The target was a J domain-containing protein from Pentapetalae, possibly a single domain of it, with the sequence: MLELDKNYEIQDENLERKYKDWQKKLHPDLVHSKSQREREYAAEQSARVIEAYRTLTNPLSRAIYILKLEGIDVNEEETVSDPELLTEIMEIREAVEDAADSKALNEILSPVQEKLIQWSMSFANTFRNQKFDEALNCIRRMTYYDRVNKEIMKKL

The starting design was a 79-residue minibinder: SLRPVTPAEIAALNSIISKMDDLVDRLEARLAELEAEEDEEEAEEILAEIEGLREELIDGMDEYTEEWREIMEANAAAN

The two are predicted to dock like this:
Amino acid sequence: MLELDKNYEIQDENLERKYKDWQKKLHPDLVHSKSQREREYAAEQSARVIEAYRTLTNPLSRAIYILKLEGIDVNEEETVSDPELLTEIMEIREAVEDAADSKALNEILSPVQEKLIQWSMSFANTFRNQKFDEALNCIRRMTYYDRVNKEIMKKL
Amino acid sequence: SLRPVTPAEIAALNSIISKMDDLVDRLEARLAELEAEEDEEEAEEILAEIEGLREELIDGMDEYTEEWREIMEANAAAN
Repeated sequence: MLELDKNYEIQDENLERKYKDWQKKLHPDLVHSKSQREREYAAEQSARVIEAYRTLTNPLSRAIYILKLEGIDVNEEETVSDPELLTEIMEIREAVEDAADSKALNEILSPVQEKLIQWSMSFANTFRNQKFDEALNCIRRMTYYDRVNKEIMKKL
Repeated sequence: SLRPVTPAEIAALNSIISKMDDLVDRLEARLAELEAEEDEEEAEEILAEIEGLREELIDGMDEYTEEWREIMEANAAAN
């Protein structure tokens, strides 16, 4: 009786091992599906986090996203009736074209980024006060500075 | 009646963005390595690095949000 109980325990461990081996043989597709799902999950979650990062840290993209949540669509191609802004942008573009090195480009870039942030703050204030026409005007101005910012970054 | 954003406030935001840009570059590089990796043991190590980089990026996004909130609150207090 005691030896049979010992033999039964040994057989129990062998059966457990054979059961695990049997599962591997019968479920090869499950093993492949798990590895594929892990790779797909990593790519999907990483793409979502990168997209969120790019939206959060681009003042224009964030402002457009916030208005979209309110059901307000932004036409980024609408122009601004502000001759002083258009003159300022033209002067910045001329300076970018004339820049000889990255030091000169960074000196142009710094004020452009300040303007982007400043208009983003103005957007947040007008949006909070439910002045959506003024909030849209902020976005239209940010569009000009964002385009120049990208032009500068492309040359750096 | 918003106050001008300060150079220090801009620098603080840009410092966080610079760190996160590096994380994005590393994350994209690891994703490319994962796609090409045939050894499942090596792939598991790359997957663990990708998860860690995602966590660091999410932490950086929280840091950026807090910095932005502080700037907005400081501006609102001036009004």

The site lay on the target's helices, running from S35 to R62 and from Q113 to R128. It offered nonpolar side chains, including V49, I50, Y53, L56, I117 and M121, among polar and charged ones. The binder covered it with two helices and an N-terminal loop. All structures and effects described here were computed by prediction, and none was measured. Each trial altered the best design so far, called the template, and was compared with it. Substitutions always refer to the binder.

## Trial 1: I71N

I71, in the binder's second helix, rested against target M121. With asparagine in its place, the modelled interface deteriorated, and the substitution was discarded. N71 only grazed M121, and binder N75 lost its contact with the same residue. A polar amide probably suited the surroundings of the methionine less well than a hydrocarbon side chain did.

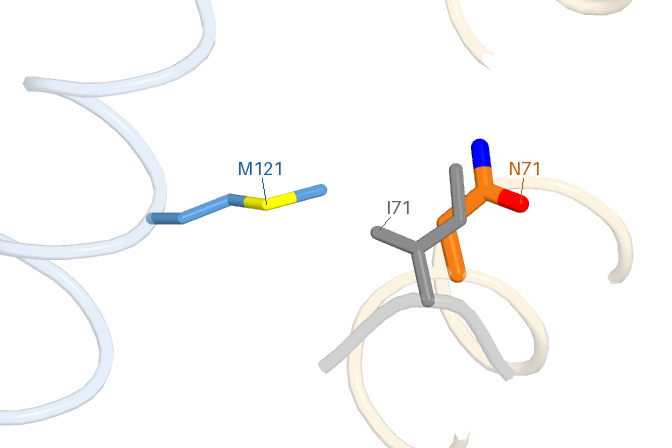
I71N near target M121, with the old side chain in gray, the new one in orange and the target in blue. Only one of the repeated predictions is pictured each time, with dashes for its possible hydrogen bonds; the text follows the consensus of the predictions, so the two can differ.

## Trial 2: I17K+E49Q

I17, in the first helix, touched target T57 and made a backbone hydrogen bond with target Y53, while E49, in the second, had no lasting target contact. Predicted affinity was about the same, so the template stood. K17 preserved both interactions, Q49 stayed clear of the target, and binder D21 added a backbone hydrogen bond with Y53. The hydrocarbon stem of lysine may have stood in for isoleucine.

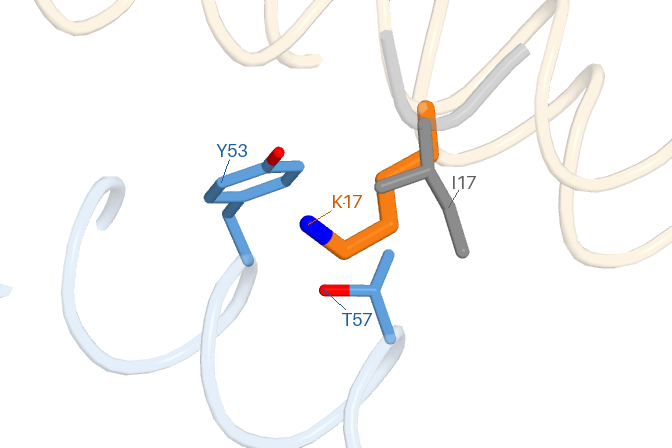
I17K beside target Y53 and T57.

## Trial 3: M20I+L57D

Both positions faced target Y53: M20 from the first helix, and L57, which also touched target V49, from the second. The pair produced a large predicted loss and was rejected. The binder could no longer be placed reliably, leaving no new contacts to interpret. Burying an aspartate against nonpolar residues would be costly, but the branched isoleucine might also have fitted badly, and the two effects could not be separated.

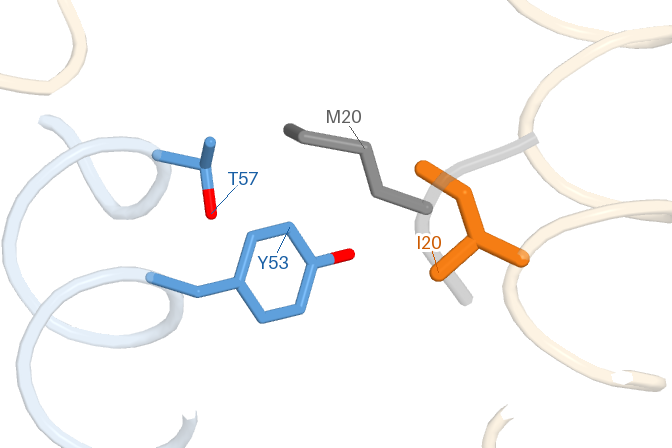
M20I with target Y53 and T57, the variant superimposed on the template's pose.

## Trial 4: D21N+L27M

In the first helix, D21 formed a hydrogen bond with target Y53, and L27 lay against target S46 and I50. Computed binding hardly moved, and neither substitution was adopted. N21 and M27 reproduced the old contacts, while binder R54 reached target V49 and binder L31 lost target S46. Both replacements apparently supplied the same useful chemistry, a hydrogen-bonding group at 21 and a nonpolar chain at 27.

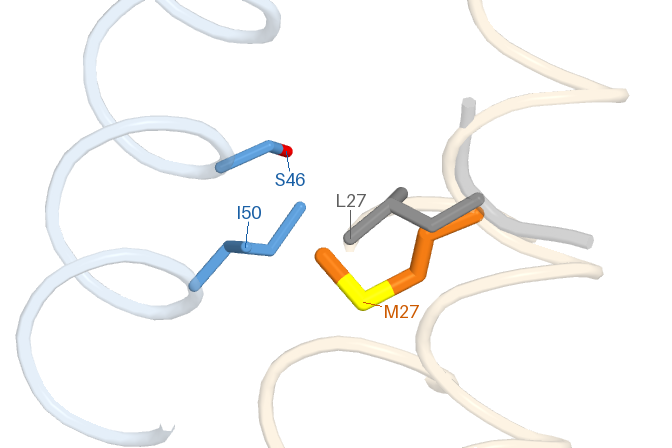
L27M next to target S46 and I50.

## Trial 5: V24D

V24, midway along the first helix, sat against target I50 and Y53. The aspartate variant was predicted to bind far more weakly and was dropped. D24 still touched Y53 and formed a salt bridge with target R54, but it lost I50 and the binder shifted. Hydrogen bonds from binder V5, I17 and E40 to target Q118, Y53 and S35, respectively, disappeared. The salt bridge apparently could not repay the cost of putting a charge on this hydrophobic patch.

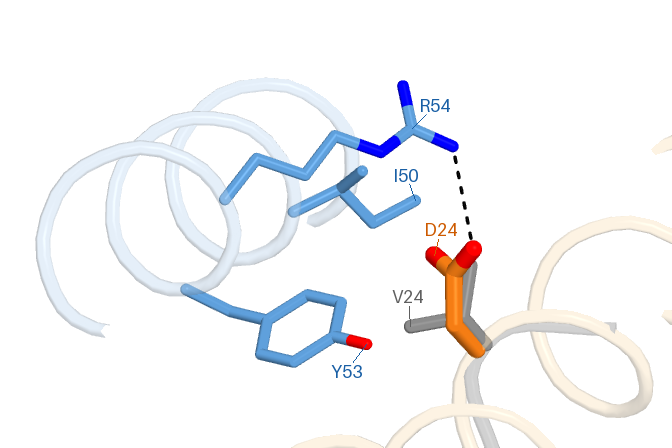
V24D among target I50, Y53 and R54, with the old binder superimposed on the new pose.

## Trial 6: E67K

E67, in the second helix, had no persistent contact with the target. Reversing its charge left the modelled interface essentially unchanged, and the template was retained. K67 likewise found no partner, which probably explained the indifference. Binder W68 lost target R62 and binder N75 lost target M121, without evident cost.

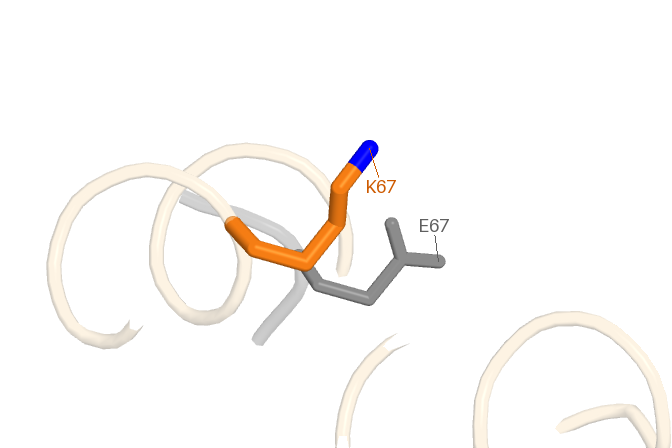
E67K, with no target residue near enough to be drawn.

## Trial 7: L2I

L2, in the N-terminal loop, leaned on target M121, S122 and N125. Isoleucine brought neither a predicted gain nor a loss and was not carried forward. It touched the same residues, suggesting that the loop could accommodate either branching pattern in a nonpolar side chain of this size.

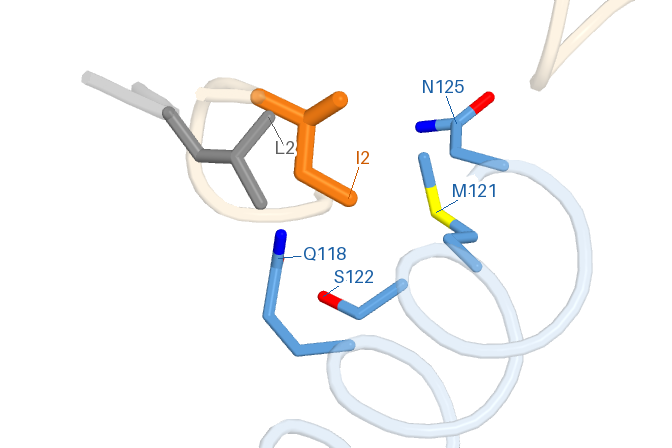
L2I with target Q118, M121, S122 and N125.

## Trial 8: I71V

This trial shortened I71, which touched target M121, by one carbon. Predicted affinity stayed level, and the template kept its isoleucine. V71 made no regular target contact, so touching M121 from here appeared dispensable. The loss with I71N therefore more likely reflected the polarity of asparagine or its poor fit in a helix.

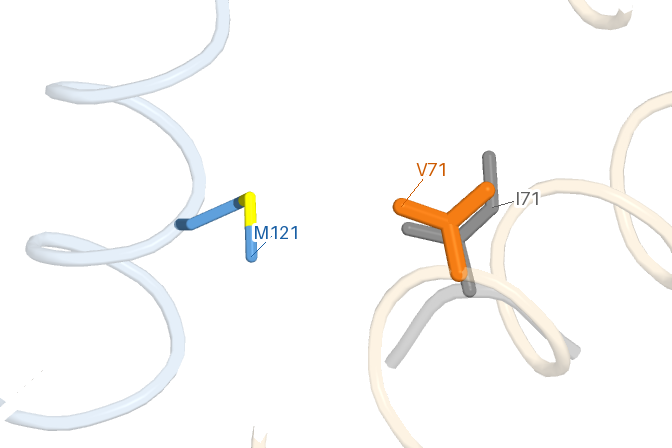
I71V near target M121.

## Trial 9: M20Q+L34Q

M20 contacted target Y53, while L34, near the end of the first helix, lay against target R39 and made a backbone hydrogen bond with it. Computed binding went down sharply, and the pair was rejected. No dependable binding arrangement emerged. Either glutamine could have disturbed nonpolar packing. Both variants that replaced M20 had fared badly, which suggested a role for it, although each carried a second substitution.

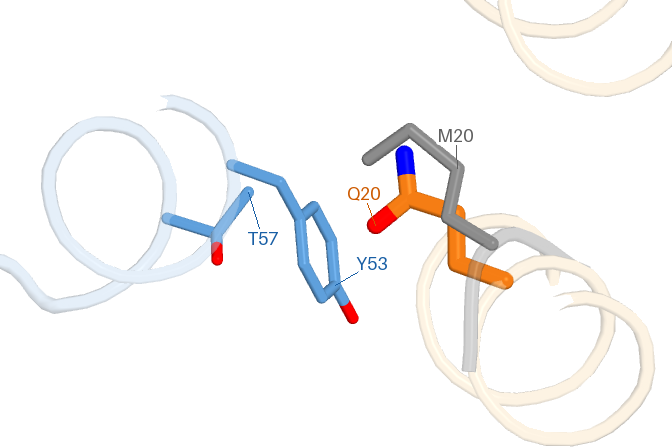
M20Q with target Y53 and T57, the variant overlaid on the template's pose.

## Trial 10: Y64A

Y64, in the second helix, covered target L56 and T57. The modelled interface deteriorated greatly with alanine, and the template was left as it was. A64 no longer held any target contact, and a new one between binder V5 and target Q118 did not compensate. Removing the ring probably left this surface poorly covered.

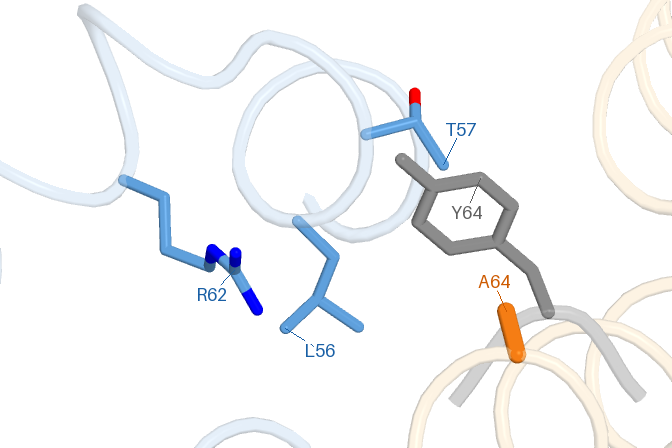
Y64A facing target L56, T57 and R62.

## Trial 11: Y64F

Here Y64 lost only its hydroxyl group, keeping the ring that met target L56 and T57. The variant was predicted to bind about as tightly as the template and did not replace it. F64 retained both contacts, implying that the ring mattered and the hydroxyl contributed little.

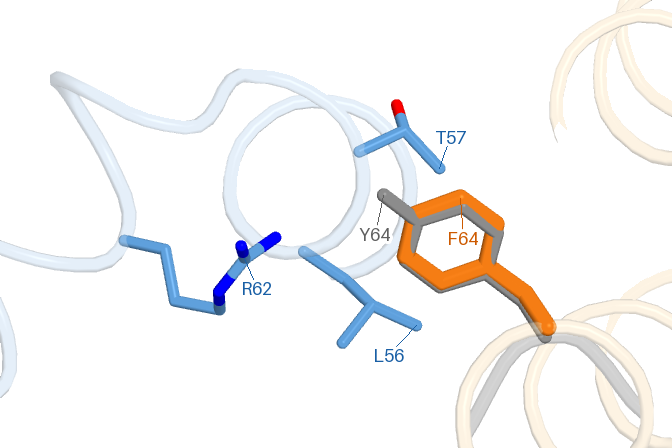
Y64F facing target L56, T57 and R62.

## Trial 12: I10V

I10, early in the first helix, touched target E114 and I117. Valine gave a predicted gain, and this variant became the template. V10 kept the same partners, while binder V5 added packing against target Q118. The smaller side chain may have let the neighbouring loop settle against the target, although the contacts gave only weak evidence for this.

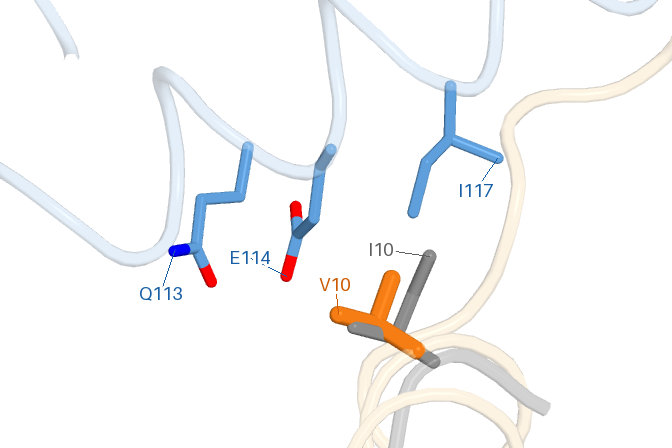
I10V beside target Q113, E114 and I117.

## Trial 13: I17L

In the new template, I17 still touched target T57 and made its backbone hydrogen bond with target Y53. Predicted affinity was lower with leucine, so isoleucine stayed. L17 kept T57 but lost the hydrogen bond, and binder Y64 lost target L56. Since the earlier lysine variant had preserved these interactions, leucine's branching farther from the backbone was a likelier cause than any strict need for isoleucine.

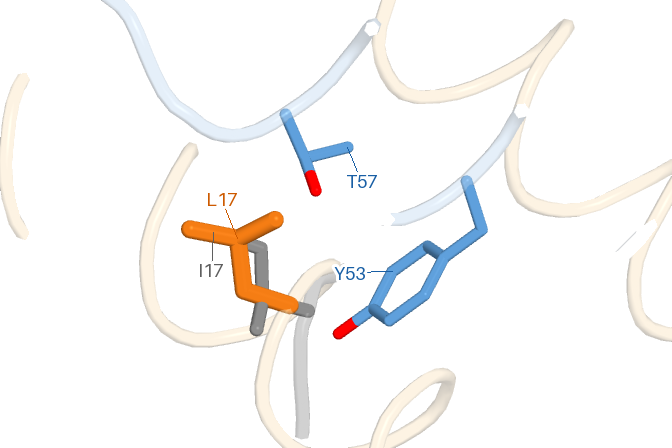
I17L beside target Y53 and T57.

## Trial 14: R54L

Binder R54, in the second helix, lay along target Q45 and S46 and formed a hydrogen bond with S46. Computed binding was little altered by leucine, which was not adopted. L54 touched target S46 and V49 without the hydrogen bond. Binder D21 gained a salt bridge with the target's own R54, while binder L57 and I58 lost target I50 and V49, respectively. These changes may have roughly cancelled.

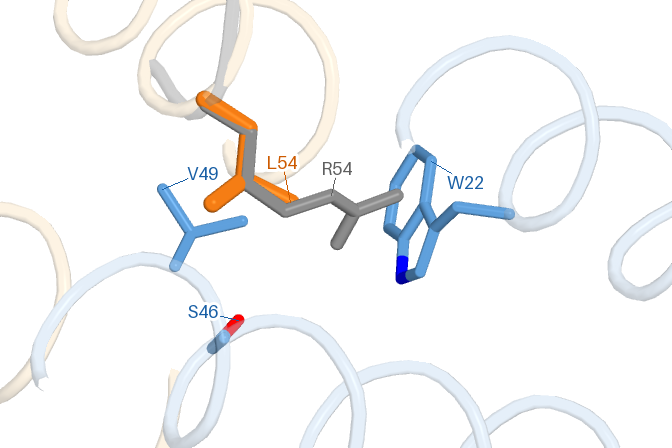
R54L with target W22, S46 and V49, the old binder overlaid on the new pose.

## Trial 15: R54K

Lysine kept the positive charge of binder R54, the residue that met target Q45 and S46. The modelled interface was comparable, and the template remained. K54 touched only S46, with no hydrogen bond, and binder I58 lost target V49. Together with the leucine result, this suggested that neither the hydrogen bond nor the charge was essential.

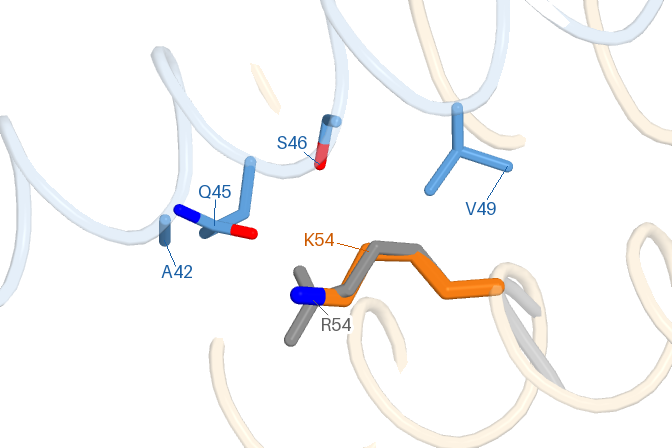
R54K among target A42, Q45, S46 and V49.

## Trial 16: Y64L

Leucine replaced the aromatic ring of Y64, which spanned target L56 and T57. A large predicted loss followed, and the variant was discarded. L64 reached T57 but missed L56. Read alongside alanine and phenylalanine, this indicated that hydrophobicity alone was insufficient, and that the position probably needed the reach and flat face of a ring.

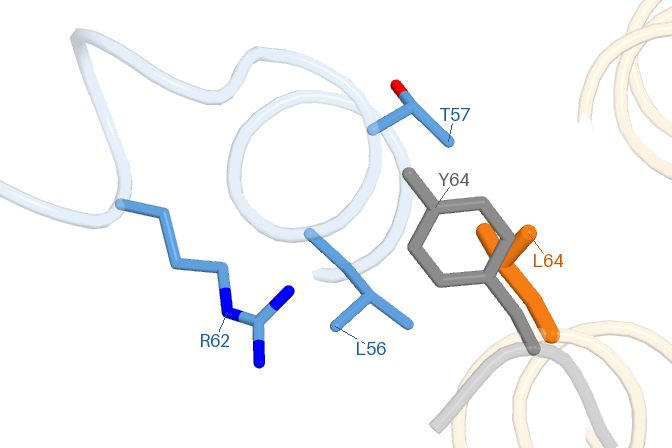
Y64L facing target L56, T57 and R62.

## Trial 17: A36G+M72Y

A36, at the end of the first helix, had no stable target contact, and M72, late in the second, touched target M121. The variant was predicted to bind more tightly, and both substitutions entered the template. G36 remained out of contact, whereas Y72 spread across target M121, A124, N125 and R128 and formed a hydrogen bond with N125. Binder W68 exchanged target I117 and S120 for A124, and binder V5 lost M121. The tyrosine's wider coverage was a plausible explanation, but neither substitution was tested alone, and glycine might have eased the turn between the helices.

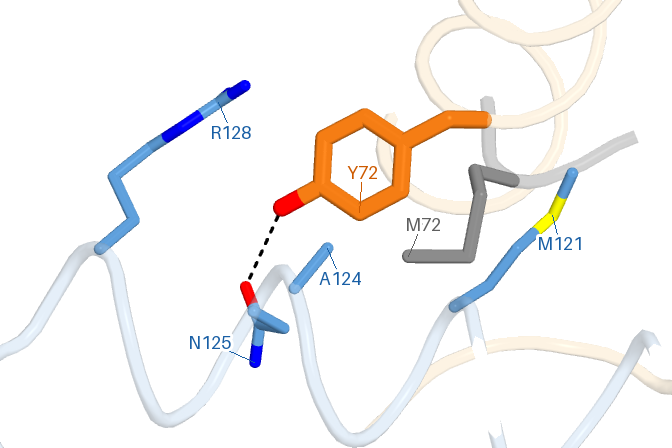
M72Y with target M121, A124, N125 and R128.

## Trial 18: R54I+L57I

In the second helix, binder R54 contacted target Q45 and S46, and binder L57 contacted target V49 and Y53. Predicted affinity showed no clear change, and the pair was not retained. I54 touched Q45 and V49, I57 kept only V49, and the salt bridge between binder E40 and target R39 disappeared. Nonpolar cover over V49 may have been enough to offset these losses.

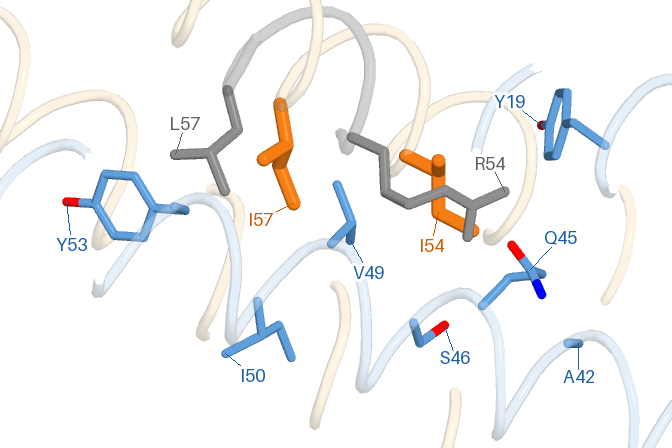
R54I+L57I with target residues including Q45, S46, V49 and Y53.

## The resulting design

The best design carried I10V+A36G+M72Y. It had a confidently modelled interface and higher predicted affinity than the starting design. Its sequence was: SLRPVTPAEVAALNSIISKMDDLVDRLEARLAELEGEEDEEEAEEILAEIEGLREELIDGMDEYTEEWREIYEANAAAN

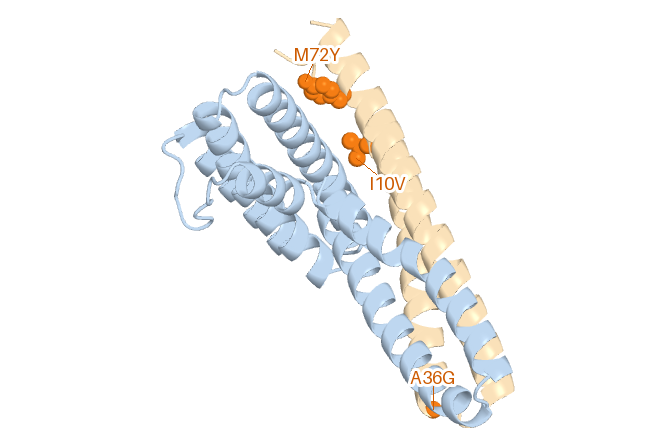
The whole final complex, with the target in pale blue, the binder in pale orange and side chains that differ from the start as orange spheres.

## What the predictions favored

The predictions favored nonpolar cover of the target surface from V49 to T57. The clearest requirements were an aromatic ring at binder position 64, either tyrosine or phenylalanine, over target L56 and T57, and an uncharged residue such as valine at 24, against target I50 and Y53. Methionine at 20 and a nonpolar residue at 57 also appeared worth keeping, although that evidence came from paired substitutions. At 17, the design fared better with side chains that preserved the backbone hydrogen bond to target Y53.

Along the target helix bearing I117 and M121, the predictions preferred valine to isoleucine at binder position 10 and accepted either at 71. They also favored tyrosine at 72, reaching target N125 and R128, when accompanied by glycine at 36. Binder positions 54 and 67 tolerated changes of charge, and 2, 21 and 27 accepted conservative replacements.

The changes to avoid were aspartate at 24, alanine or leucine at 64, leucine at 17, asparagine at 71, and the pairs M20I+L57D and M20Q+L34Q. In these models, preserving close nonpolar packing mattered more than adding a salt bridge.